The target is a transcriptional regulator from Cyanophyceae, possibly a single domain of it: MTLTFNSDIYSQLLSQHQPRIIKTEEKNEKFLETVEELLSRSNLTPEEDALLELLVKLIEDFEDKHYQLNSSTPFARLMEARSLEQADLVEILGYSDEIVTKT

The starting binder is an antibody Fv: VH: DVQLVESGGGLVQPGGSRKLSCSASGFNFRVFDMHWVRQAPEKGLEWVAYIKRTGSKIYYADTVKGRFTISRDDPKNTLFLQMTSLRSEDTAMYYCVRLFSFIRLSGLIFWGQGTTLTVSS VL: DIVMTQATSSVPVTPGESVSISCRSSKSLLVYKGHNLLYWFLQRPGQSPQLLIYRASTRASGVPDRFSGSGSGTAFTLTISRLEAEDVGVYYCMQSLQARLTFGAGTKLELK

Modelled complex:
């Protein structure tokens, strides 16, 4: 049995959710909420599956740029290359495991 | 109901081949990255292989590289691990693991029940 | 590879006590917005791992509030308050900062 994709239903979903290339964290969080809700359902219609796939693609593109590209920017790459990331400095200055005595 | 059911394990001789399957249900399989993770008897957890939701990135643990092939069939909601040149150290429970790549939704990780592979003469 | 270290392999415990399990990573797991890509699992005998904590401090759905996670960067702690007999098993930390997932060696809680 084949469920037929309904372009009118899909158009309503597009109008409701207005998926676009994501340029702000606010929009990314909103689309993440929609994805989370869609994934909570037992079954999706073909139109909802299409929306889910589109949103996943848009969120991935944003997060790759925002989170992965932050590690690729000149500043972020400099921080990584130094190996003295802020966590390392915090560990040296106040949180060294060698200072913590466990008995 | 989210389910991951592994199959295809059992007893295999050293040098043999085996294909494991992981059948997914209750969720949209094609939007998740998938992993194989194994656990030798009375040992810890060891990552084996990764395939991205798109299939465009695949990584293997050094211990299995060249011998194991991960693949996915999204229309059939199935993950595979083709294993060749099996060794006794490949004896383990093999789990398929779904993982969502988005940081906020990292809690959607889910482990299958596992299938046991025994590589013995 | 990111090395995950659980220094303690076994902890004898008594129901009702509080216990803490440590995990360290060889690289910071801190990402954008203060999230840490660090998980805690419990594996009871004969079972697959069960998610307890993700993003270092977020409790998974259905996990009792006696389980809590803390820490950031390279040092993390799972704390179990008012431990119950059903909490025995092996506790693993895991990082997902890289697709090459890595796990701590595990910390076994066993009844005295």
């Amino acid at each position: 049995m084949t469920l037929t994709f309904n372009s009118d239903i899909y158009s309503q979903l597009l109008s409701q959710h207005q998926p676009r290339i994501i340029k702000t964290e606010e929009k990314n969080e909103k689309f993440l909420e929609t994805v989370e809700e869609l994934l909570s359902r037992s079954n999706l219609t073909p139109e909802e599956d299409a929306l889910l796939e589109l949103l996943v693609k848009l969120i991935e593109d944003f997060e790759d740029k925002h989170y992965q590209l932050n590690s690729s920017t000149p500043f972020a790459r400099l921080m990584e290359a130094r190996s003295l990331e802020q966590a390392d400095l915090v560990e040296i200055l106040g949180y060294s495991d060698e200072i913590v005595t466990k008995t | 109901d989210v389910q991951l059911v592994e199959s295809g394990g059992g007893l295999v001789q050293p040098g043999g081949s085996r294909k494991l399957s992981c059948s997914a249900s209750g969720f949209n399989f094609r939007v998740f990255d998938m992993h194989w993770v194994r656990q030798a008897p009375e040992k810890g957890l060891e990552w084996v292989a990764y395939i991205k939701r798109t299939g465009s990135k695949i990584y293997y643990a050094d211990t299995v590289k060249g011998r194991f092939t991960i693949s996915r069939d999204d229309p059939k909601n199935t993950l595979f691990l083709q294993m060749t040149s099996l060794r006794s150290e490949d004896t383990a429970m093999y789990y398929c693991v779904r993982l969502f790549s988005f940081i906020r939704l990292s809690g959607l990780i889910f482990w299958g029940q596992g299938t046991t592979l025994t590589v013995s003469s | 590879d990111i090395v995950m270290t659980q220094a303690t392999s076994s902890v004898p415990v008594t129901p009702g006590e509080s216990v803490s399990i440590s995990c360290r990573s060889s690289k910071s797991l801190l990402v954008y917005k203060g999230h840490n890509l660090l998980y805690w699992f419990l594996q009871r005998p004969g079972q697959s791992p069960q998610l307890l904590i993700y993003r270092a401090s977020t409790r998974a759905s259905g996990v009792p509030d006696r389980f809590s996670g803390s820490g950031s960067g390279t040092a993390f702690t799972l704390t179990i308050s008012r431990l119950e007999a059903e909490d025995v098993g092996v506790y693993y930390c895991m990082q997902s900062l890289q697709a090459r997932l890595t796990f701590g060696a595990g910390t076994k809680l066993e009844l005295k």

The site is mostly helical, with hydrophobic L32, V35, L39, L52, V56 and I59 among acidic residues. Heavy CDR-H3 lies across it, CDR-H1 and CDR-H2 reach D49, E53 and E60, and light CDR-L1 meets E25, H66 and Y67. All structures and outcomes here are computed, not measured.

Numbering is sequential along each chain. Binder residues are marked heavy or light, and unmarked residues belong to the target. Each round modifies the parent, the best design so far.

## Round 1

Heavy F32→Y in CDR-H1, with heavy L108→D in CDR-H3, is predicted to weaken affinity. Heavy F32 rests against L39, whereas the tyrosine only grazes it, as both residues at heavy 108 do. Either replacement could be responsible, since both add polarity beside a hydrophobic side chain.

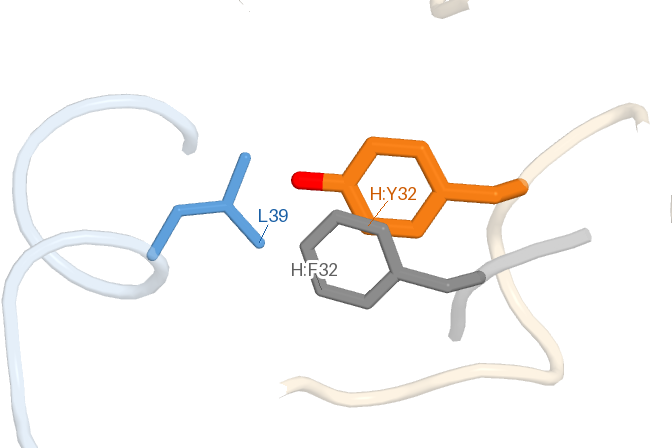
Heavy F32→Y beside L39, with the old side chain gray, the new one orange and target residues blue. Only one of the repeated predictions is pictured each time, with dashes for its possible hydrogen bonds; the discussion ignores those that don't recur across predictions.

## Round 2

In the heavy F102→L variant, predicted recognition of the target is better, and it becomes the parent. The CDR-H3 phenylalanine spans L32, V56, I59, E60 and E63, while leucine keeps I59 and E60. The binder resettles: heavy V31 leaves V56, but heavy F100 reaches it, heavy S101 hydrogen-bonds to E60 and heavy I103 meets E63. The smaller side chain probably lets its neighbours seat better.

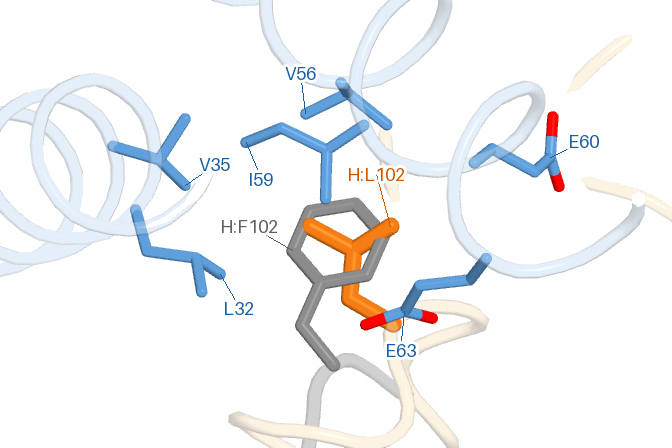
Heavy F102→L among L32, V35, V56, I59, E60 and E63.

## Round 3

Combining heavy L108→Y with light V31→H greatly reduces predicted binding. The tyrosine makes fuller contact with L39, but the CDR-L1 histidine loses the valine's contact with Y67. Heavy N28 and heavy V31 also leave L52, and heavy F100 leaves V35. The local gain at L39 thus comes with losses across the site.

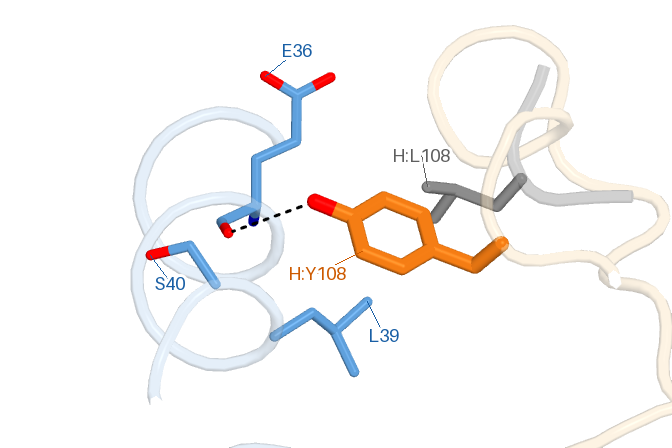
Heavy L108→Y near E36, L39 and S40.

## Round 4

The prediction for heavy L108→Y with light Y32→K is a gain, and both are carried forward. Heavy Y108 lies against E36 and L39 and hydrogen-bonds to E36. Light K32 gives up the old tyrosine's contacts with E25 and H66, including a hydrogen bond to E25, and sits along Y67 and Q68. Heavy V31 regains V56, and heavy L105 reaches V35.

Neither replacement is isolated, but heavy Y108 is evidently acceptable, which points to light V31→H, or that particular pairing, as the difficulty in round 3.

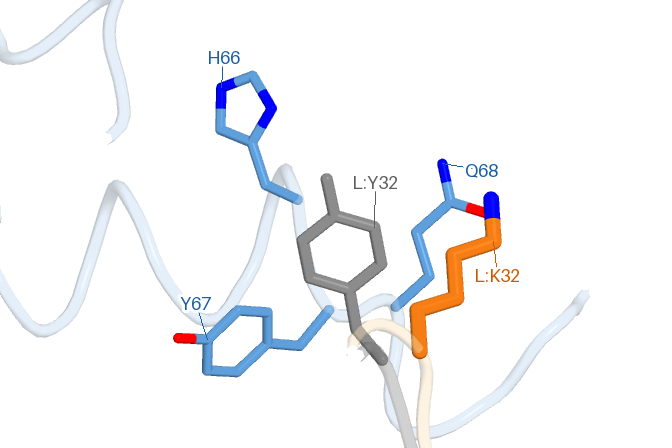
Light Y32→K beside H66, Y67 and Q68, with the old binder laid onto the new pose.

## Round 5

With heavy K52→R and heavy L105→F, the design is predicted to perform far worse than the parent. The CDR-H2 arginine keeps the salt bridge to E60, and the CDR-H3 phenylalanine keeps L32, V35 and E36. However, heavy V31 leaves V56, and the hydrogen bonds from heavy S101 to E60 and heavy Y108 to E36 disappear. Extra bulk at either position may displace these neighbours.

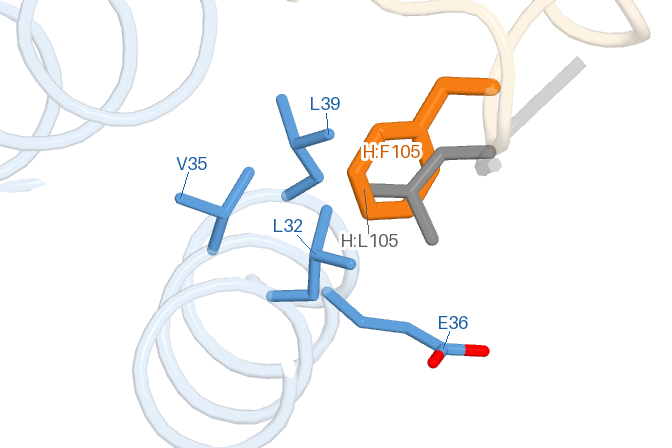
Heavy L105→F beside L32, V35, E36 and L39.

## Round 6

Heavy S56→K with heavy I103→L is expected to weaken affinity sharply. Heavy 56, in CDR-H2, has no stable target contact in either form. The leucine retains Y67 and the backbone hydrogen bond to E63, but lacks the isoleucine's packing against E63 and L69. Further along CDR-H3, heavy R104 loses its backbone bond to E63, heavy L105 leaves V35 and heavy Y108 loses its bond to E36.

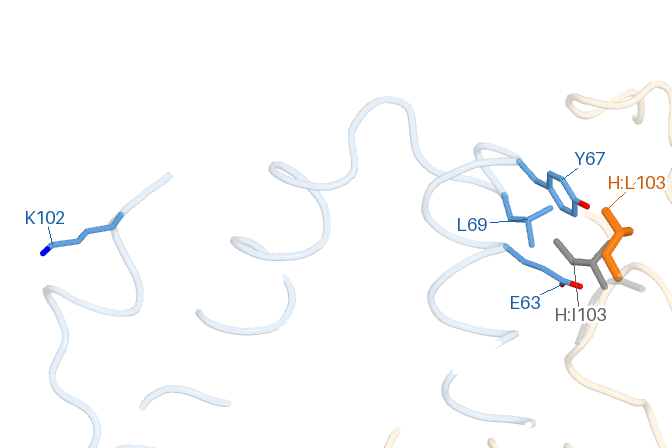
Heavy I103→L near E63, Y67, L69 and K102.

## Round 7

In the variant with heavy R53→K and light Q98→R, modelled recognition is poorer. The CDR-H2 lysine preserves the salt bridge to E60 but not the arginine's contact with V56, while the CDR-L3 arginine merely brushes A81. Heavy K52 also loses its bridge to E60, and heavy V31 leaves V56. Charge alone may be insufficient at heavy 53, although the light replacement could contribute.

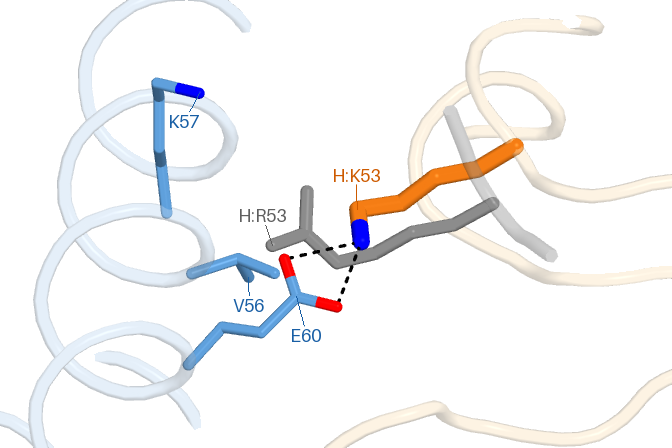
Heavy R53→K beside V56, K57 and E60.

## Round 8

Heavy L105→Y alone reduces predicted binding by a large margin. The tyrosine adds hydrogen bonds to E36 and the L32 backbone but loses V35. Heavy V31 leaves V56, heavy F32 leaves L39, heavy R104 loses its backbone bond to E63, and heavy D33 comes close to the like-charged E60. Together with round 5, this suggests that an aromatic ring fits poorly here, even when it brings new hydrogen bonds.

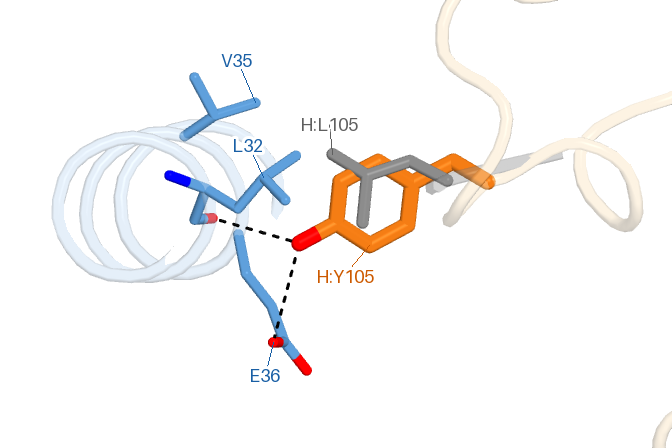
Heavy L105→Y beside L32, V35 and E36.

## Round 9

The computed result for heavy I103→P with heavy Y108→L is a loss. Proline, which has no backbone NH to donate, loses the hydrogen bond to E63 along with the contacts to Y67 and L69. Leucine gives up E36 and only skims L39. Heavy R104 also loses its bond to E63, and heavy L105 leaves V35. Both replacements remove contacts, so their effects cannot be separated.

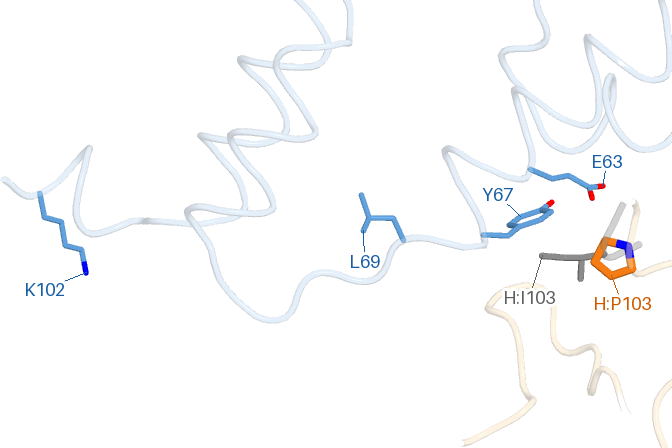
Heavy I103→P near E63, Y67, L69 and K102.

## Round 10

The light R100→E form is predicted to perform on a par with the parent, which is retained. Neither residue at this CDR-L3 position holds a target contact, which probably explains why reversing the charge matters little despite some movement of the binder.

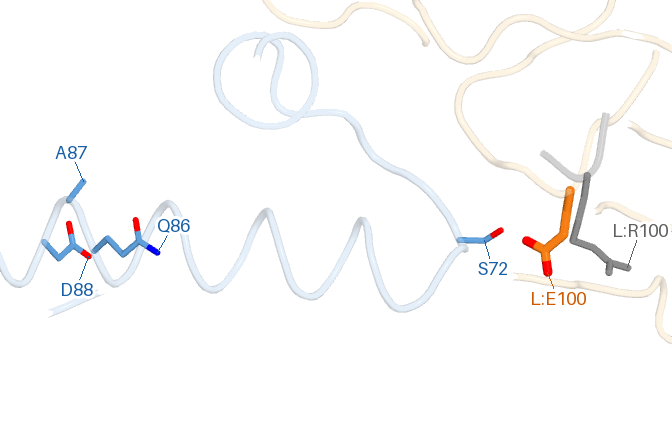
Light R100→E with S72, Q86, A87 and D88.

## Round 11

Heavy K57→Q with light L97→Y leaves predicted affinity about as it is, and neither is kept. Heavy 57, in CDR-H2, stays clear of the target. Light 97, in CDR-L3, trades a marginal contact with L69 for one with N70. Both positions appear peripheral.

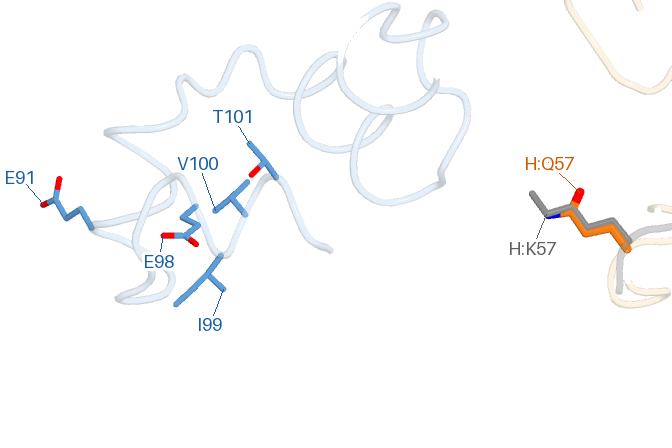
Heavy K57→Q with E91, E98, I99, V100 and T101.

## Round 12

In the variant with heavy L102→F and light V31→S, predicted recognition is much poorer. Phenylalanine recovers L32 and E63, while serine loses the valine's contacts with Y67 and L69. Salt bridges form from heavy R104 to E33 and E36, and from light K33 to E29. Yet heavy S101 loses its bond to E60, heavy I103 its packing against E63, and heavy R104 its backbone bond to E63. This largely reverses the gains of round 2, and the added bridges do not appear to compensate.

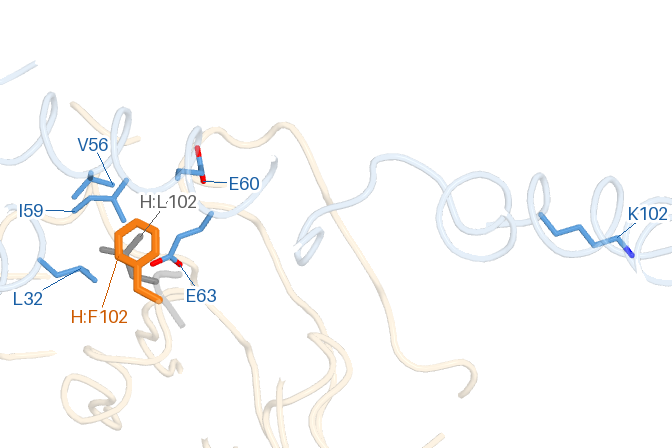
Heavy L102→F among L32, V56, I59, E60, E63 and K102.

## Round 13

Pairing heavy K52→R with light K32→H strongly reduces modelled binding. Arginine again keeps the bridge to E60, and histidine keeps Y67 but loses Q68. Heavy V31 leaves V56, light H35 leaves Y67, and heavy Y108 loses its bond to E36. The heavy-chain losses recur from round 5, casting suspicion on the shared arginine without isolating it.

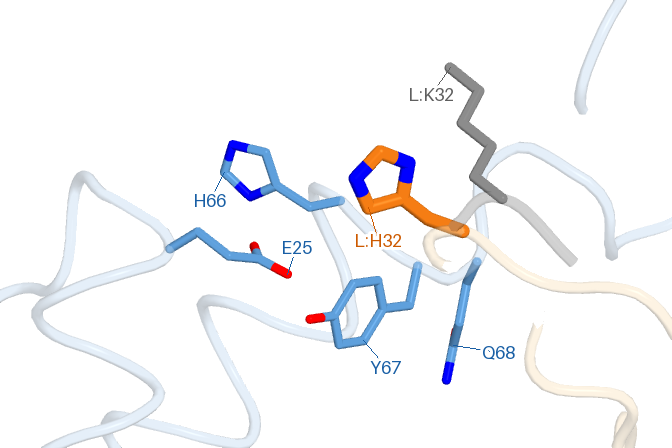
Light K32→H near E25, H66, Y67 and Q68.

## Round 14

The prediction for heavy Y59→N is essentially no change, and the parent stands. This CDR-H2 tyrosine only grazes E85 and D88, and asparagine makes no lasting contact, so the ring probably contributes little.

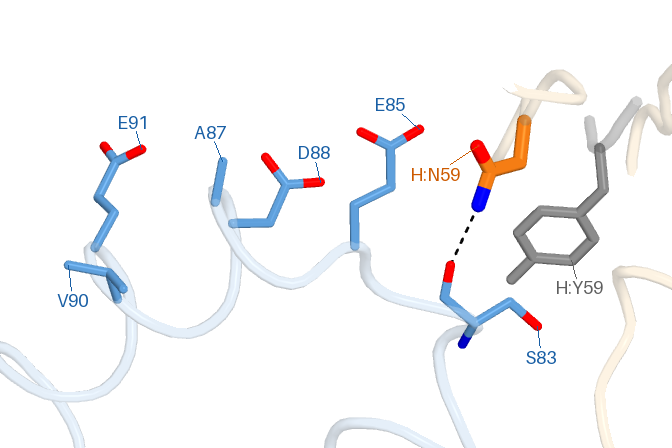
Heavy Y59→N with S83, E85, A87, D88, V90 and E91.

## Round 15

With heavy L102→Y and heavy R104→S, the design is expected to perform far worse than the parent. Tyrosine reaches E63 but loses I59. Serine keeps L32 and a hydrogen bond to E63, but gives up Y67 and the salt bridge to E29. Heavy F100 leaves V35 and V56, heavy S101 loses its bond to E60, and heavy R53 approaches the like-charged K57. Both the ring's bulk and the missing charge are plausible causes.

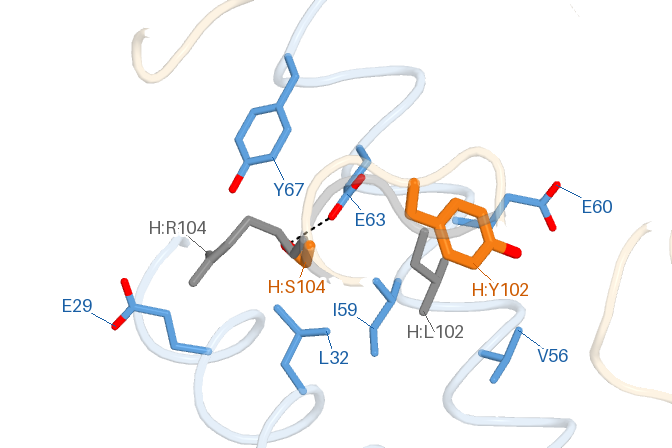
Heavy R104→S and heavy L102→Y among E29, L32, V56, I59, E60, E63 and Y67.

## Round 16

Heavy I103→L on its own weakens predicted affinity. Leucine keeps Y67, L69 and the backbone bond to E63, but no longer packs against E63. Isoleucine's branch near the backbone probably suits this spot better. The larger loss in round 6 suggests an added cost from heavy S56→K, which makes no direct contact to explain it.

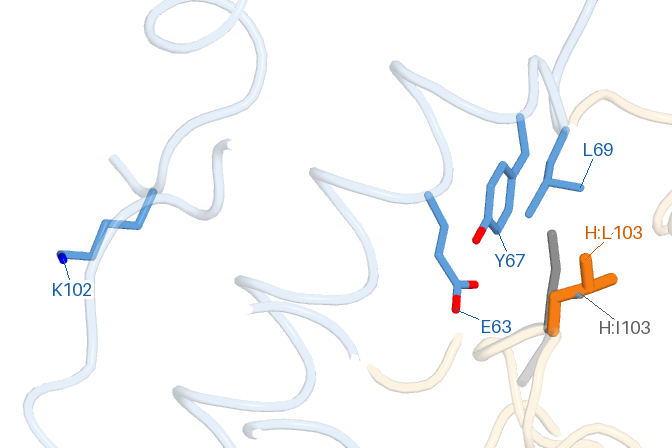
Heavy I103→L near E63, Y67, L69 and K102.

## Round 17

In the variant with heavy F100→L and heavy Y108→F, predicted recognition is better, and it becomes the parent. The leucine withdraws from V35 and V56 and only brushes L39. Heavy F108 stays against E36 and L39 without the tyrosine's hydrogen bond, which is therefore dispensable in this combination. As the binder moves, heavy N28 gains a hydrogen bond to E53. The contacts do not readily explain the improvement, and neither replacement can be credited alone.

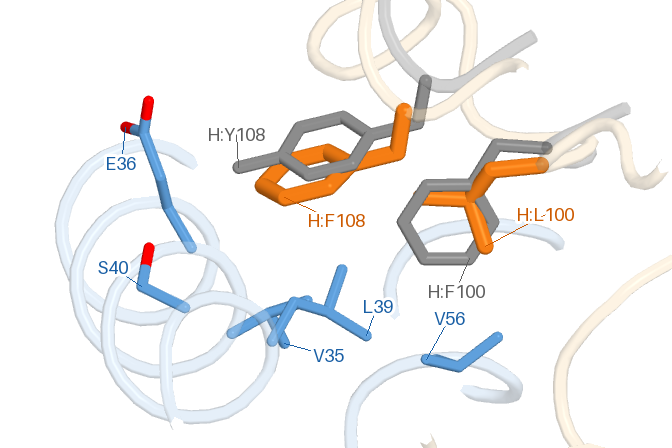
Heavy Y108→F and heavy F100→L near V35, E36, L39, S40 and V56.

## Round 18

Heavy R104→H with heavy F108→T greatly reduces predicted binding. Histidine keeps L32 and hydrogen-bonds to Y67, but loses the bridge to E29 and the backbone bond to E63. Threonine, much smaller than phenylalanine, reaches neither E36 nor L39. Heavy N28 loses its bond to E53, while heavy R30 bridges to E53 and heavy L102 meets E63. These gains apparently cannot offset the losses in CDR-H3.

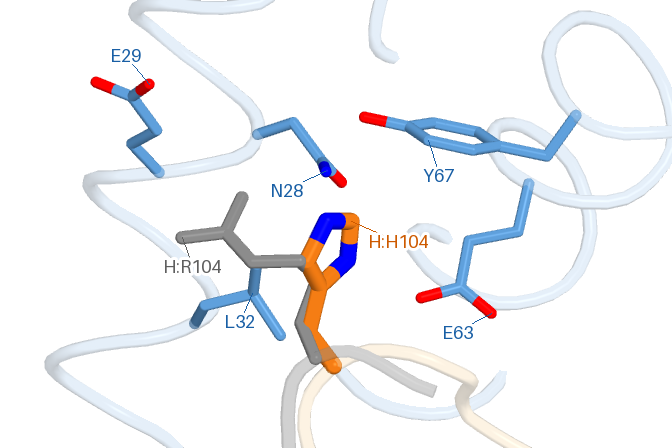
Heavy R104→H near the target's N28, E29, L32, E63 and Y67.

## The resulting design

The best design comes from round 17: VH: DVQLVESGGGLVQPGGSRKLSCSASGFNFRVFDMHWVRQAPEKGLEWVAYIKRTGSKIYYADTVKGRFTISRDDPKNTLFLQMTSLRSEDTAMYYCVRLLSLIRLSGFIFWGQGTTLTVSS VL: DIVMTQATSSVPVTPGESVSISCRSSKSLLVKKGHNLLYWFLQRPGQSPQLLIYRASTRASGVPDRFSGSGSGTAFTLTISRLEAEDVGVYYCMQSLQARLTFGAGTKLELK

It differs from the start by heavy F100→L, heavy F102→L, heavy L108→F and light Y32→K. Its predicted binding is far better than that of the starting design, and its interface is modelled with confidence.

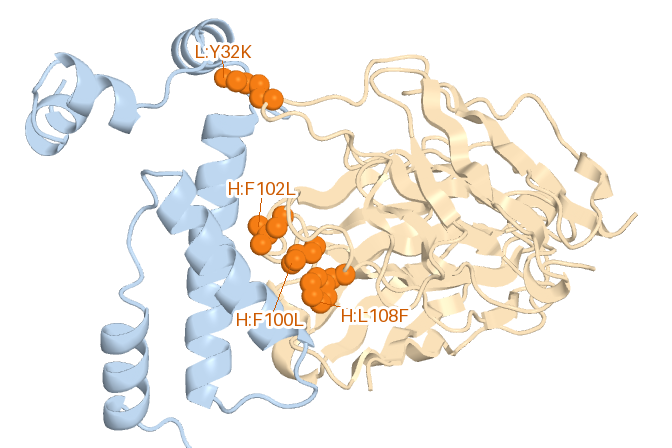
The final complex, with the target pale blue, the binder pale orange and side chains that differ from the start as orange spheres.

## What the target favors

The predictions favor branched aliphatic side chains at the centre of CDR-H3: heavy L102 against V56, I59 and E60, heavy I103 against E63 and Y67, and heavy L105 against L32, V35 and E36. Each preference is supported by a single replacement. Evidence from paired replacements favors an aromatic ring at heavy 108 over E36 and L39, with phenylalanine there and leucine at heavy 100 the best combination tried.

Around this core, the favored designs meet the acidic surface with heavy K52 and heavy R53 at E60, and heavy R104 at E29. Heavy S101 hydrogen-bonds to E60, and the backbone at heavy 103 and 104 bonds to E63. Heavy F32 covers L39, while light V31 and light K32 meet the stretch from Y67 to L69. Heavy 57 and 59 and light 97 and 100 tolerate the changes tried.

The predictions argue against aromatic rings at heavy 102 or 105 and leucine at heavy 103. Less certainly, they disfavor proline at heavy 103, small polar residues at heavy 108, polar residues at light 31, exchanging lysine and arginine at heavy 52 or 53, and removing the charge at heavy 104. Above all, they disfavor an extra hydrogen bond or salt bridge that comes at the cost of the surrounding CDR-H3 fit.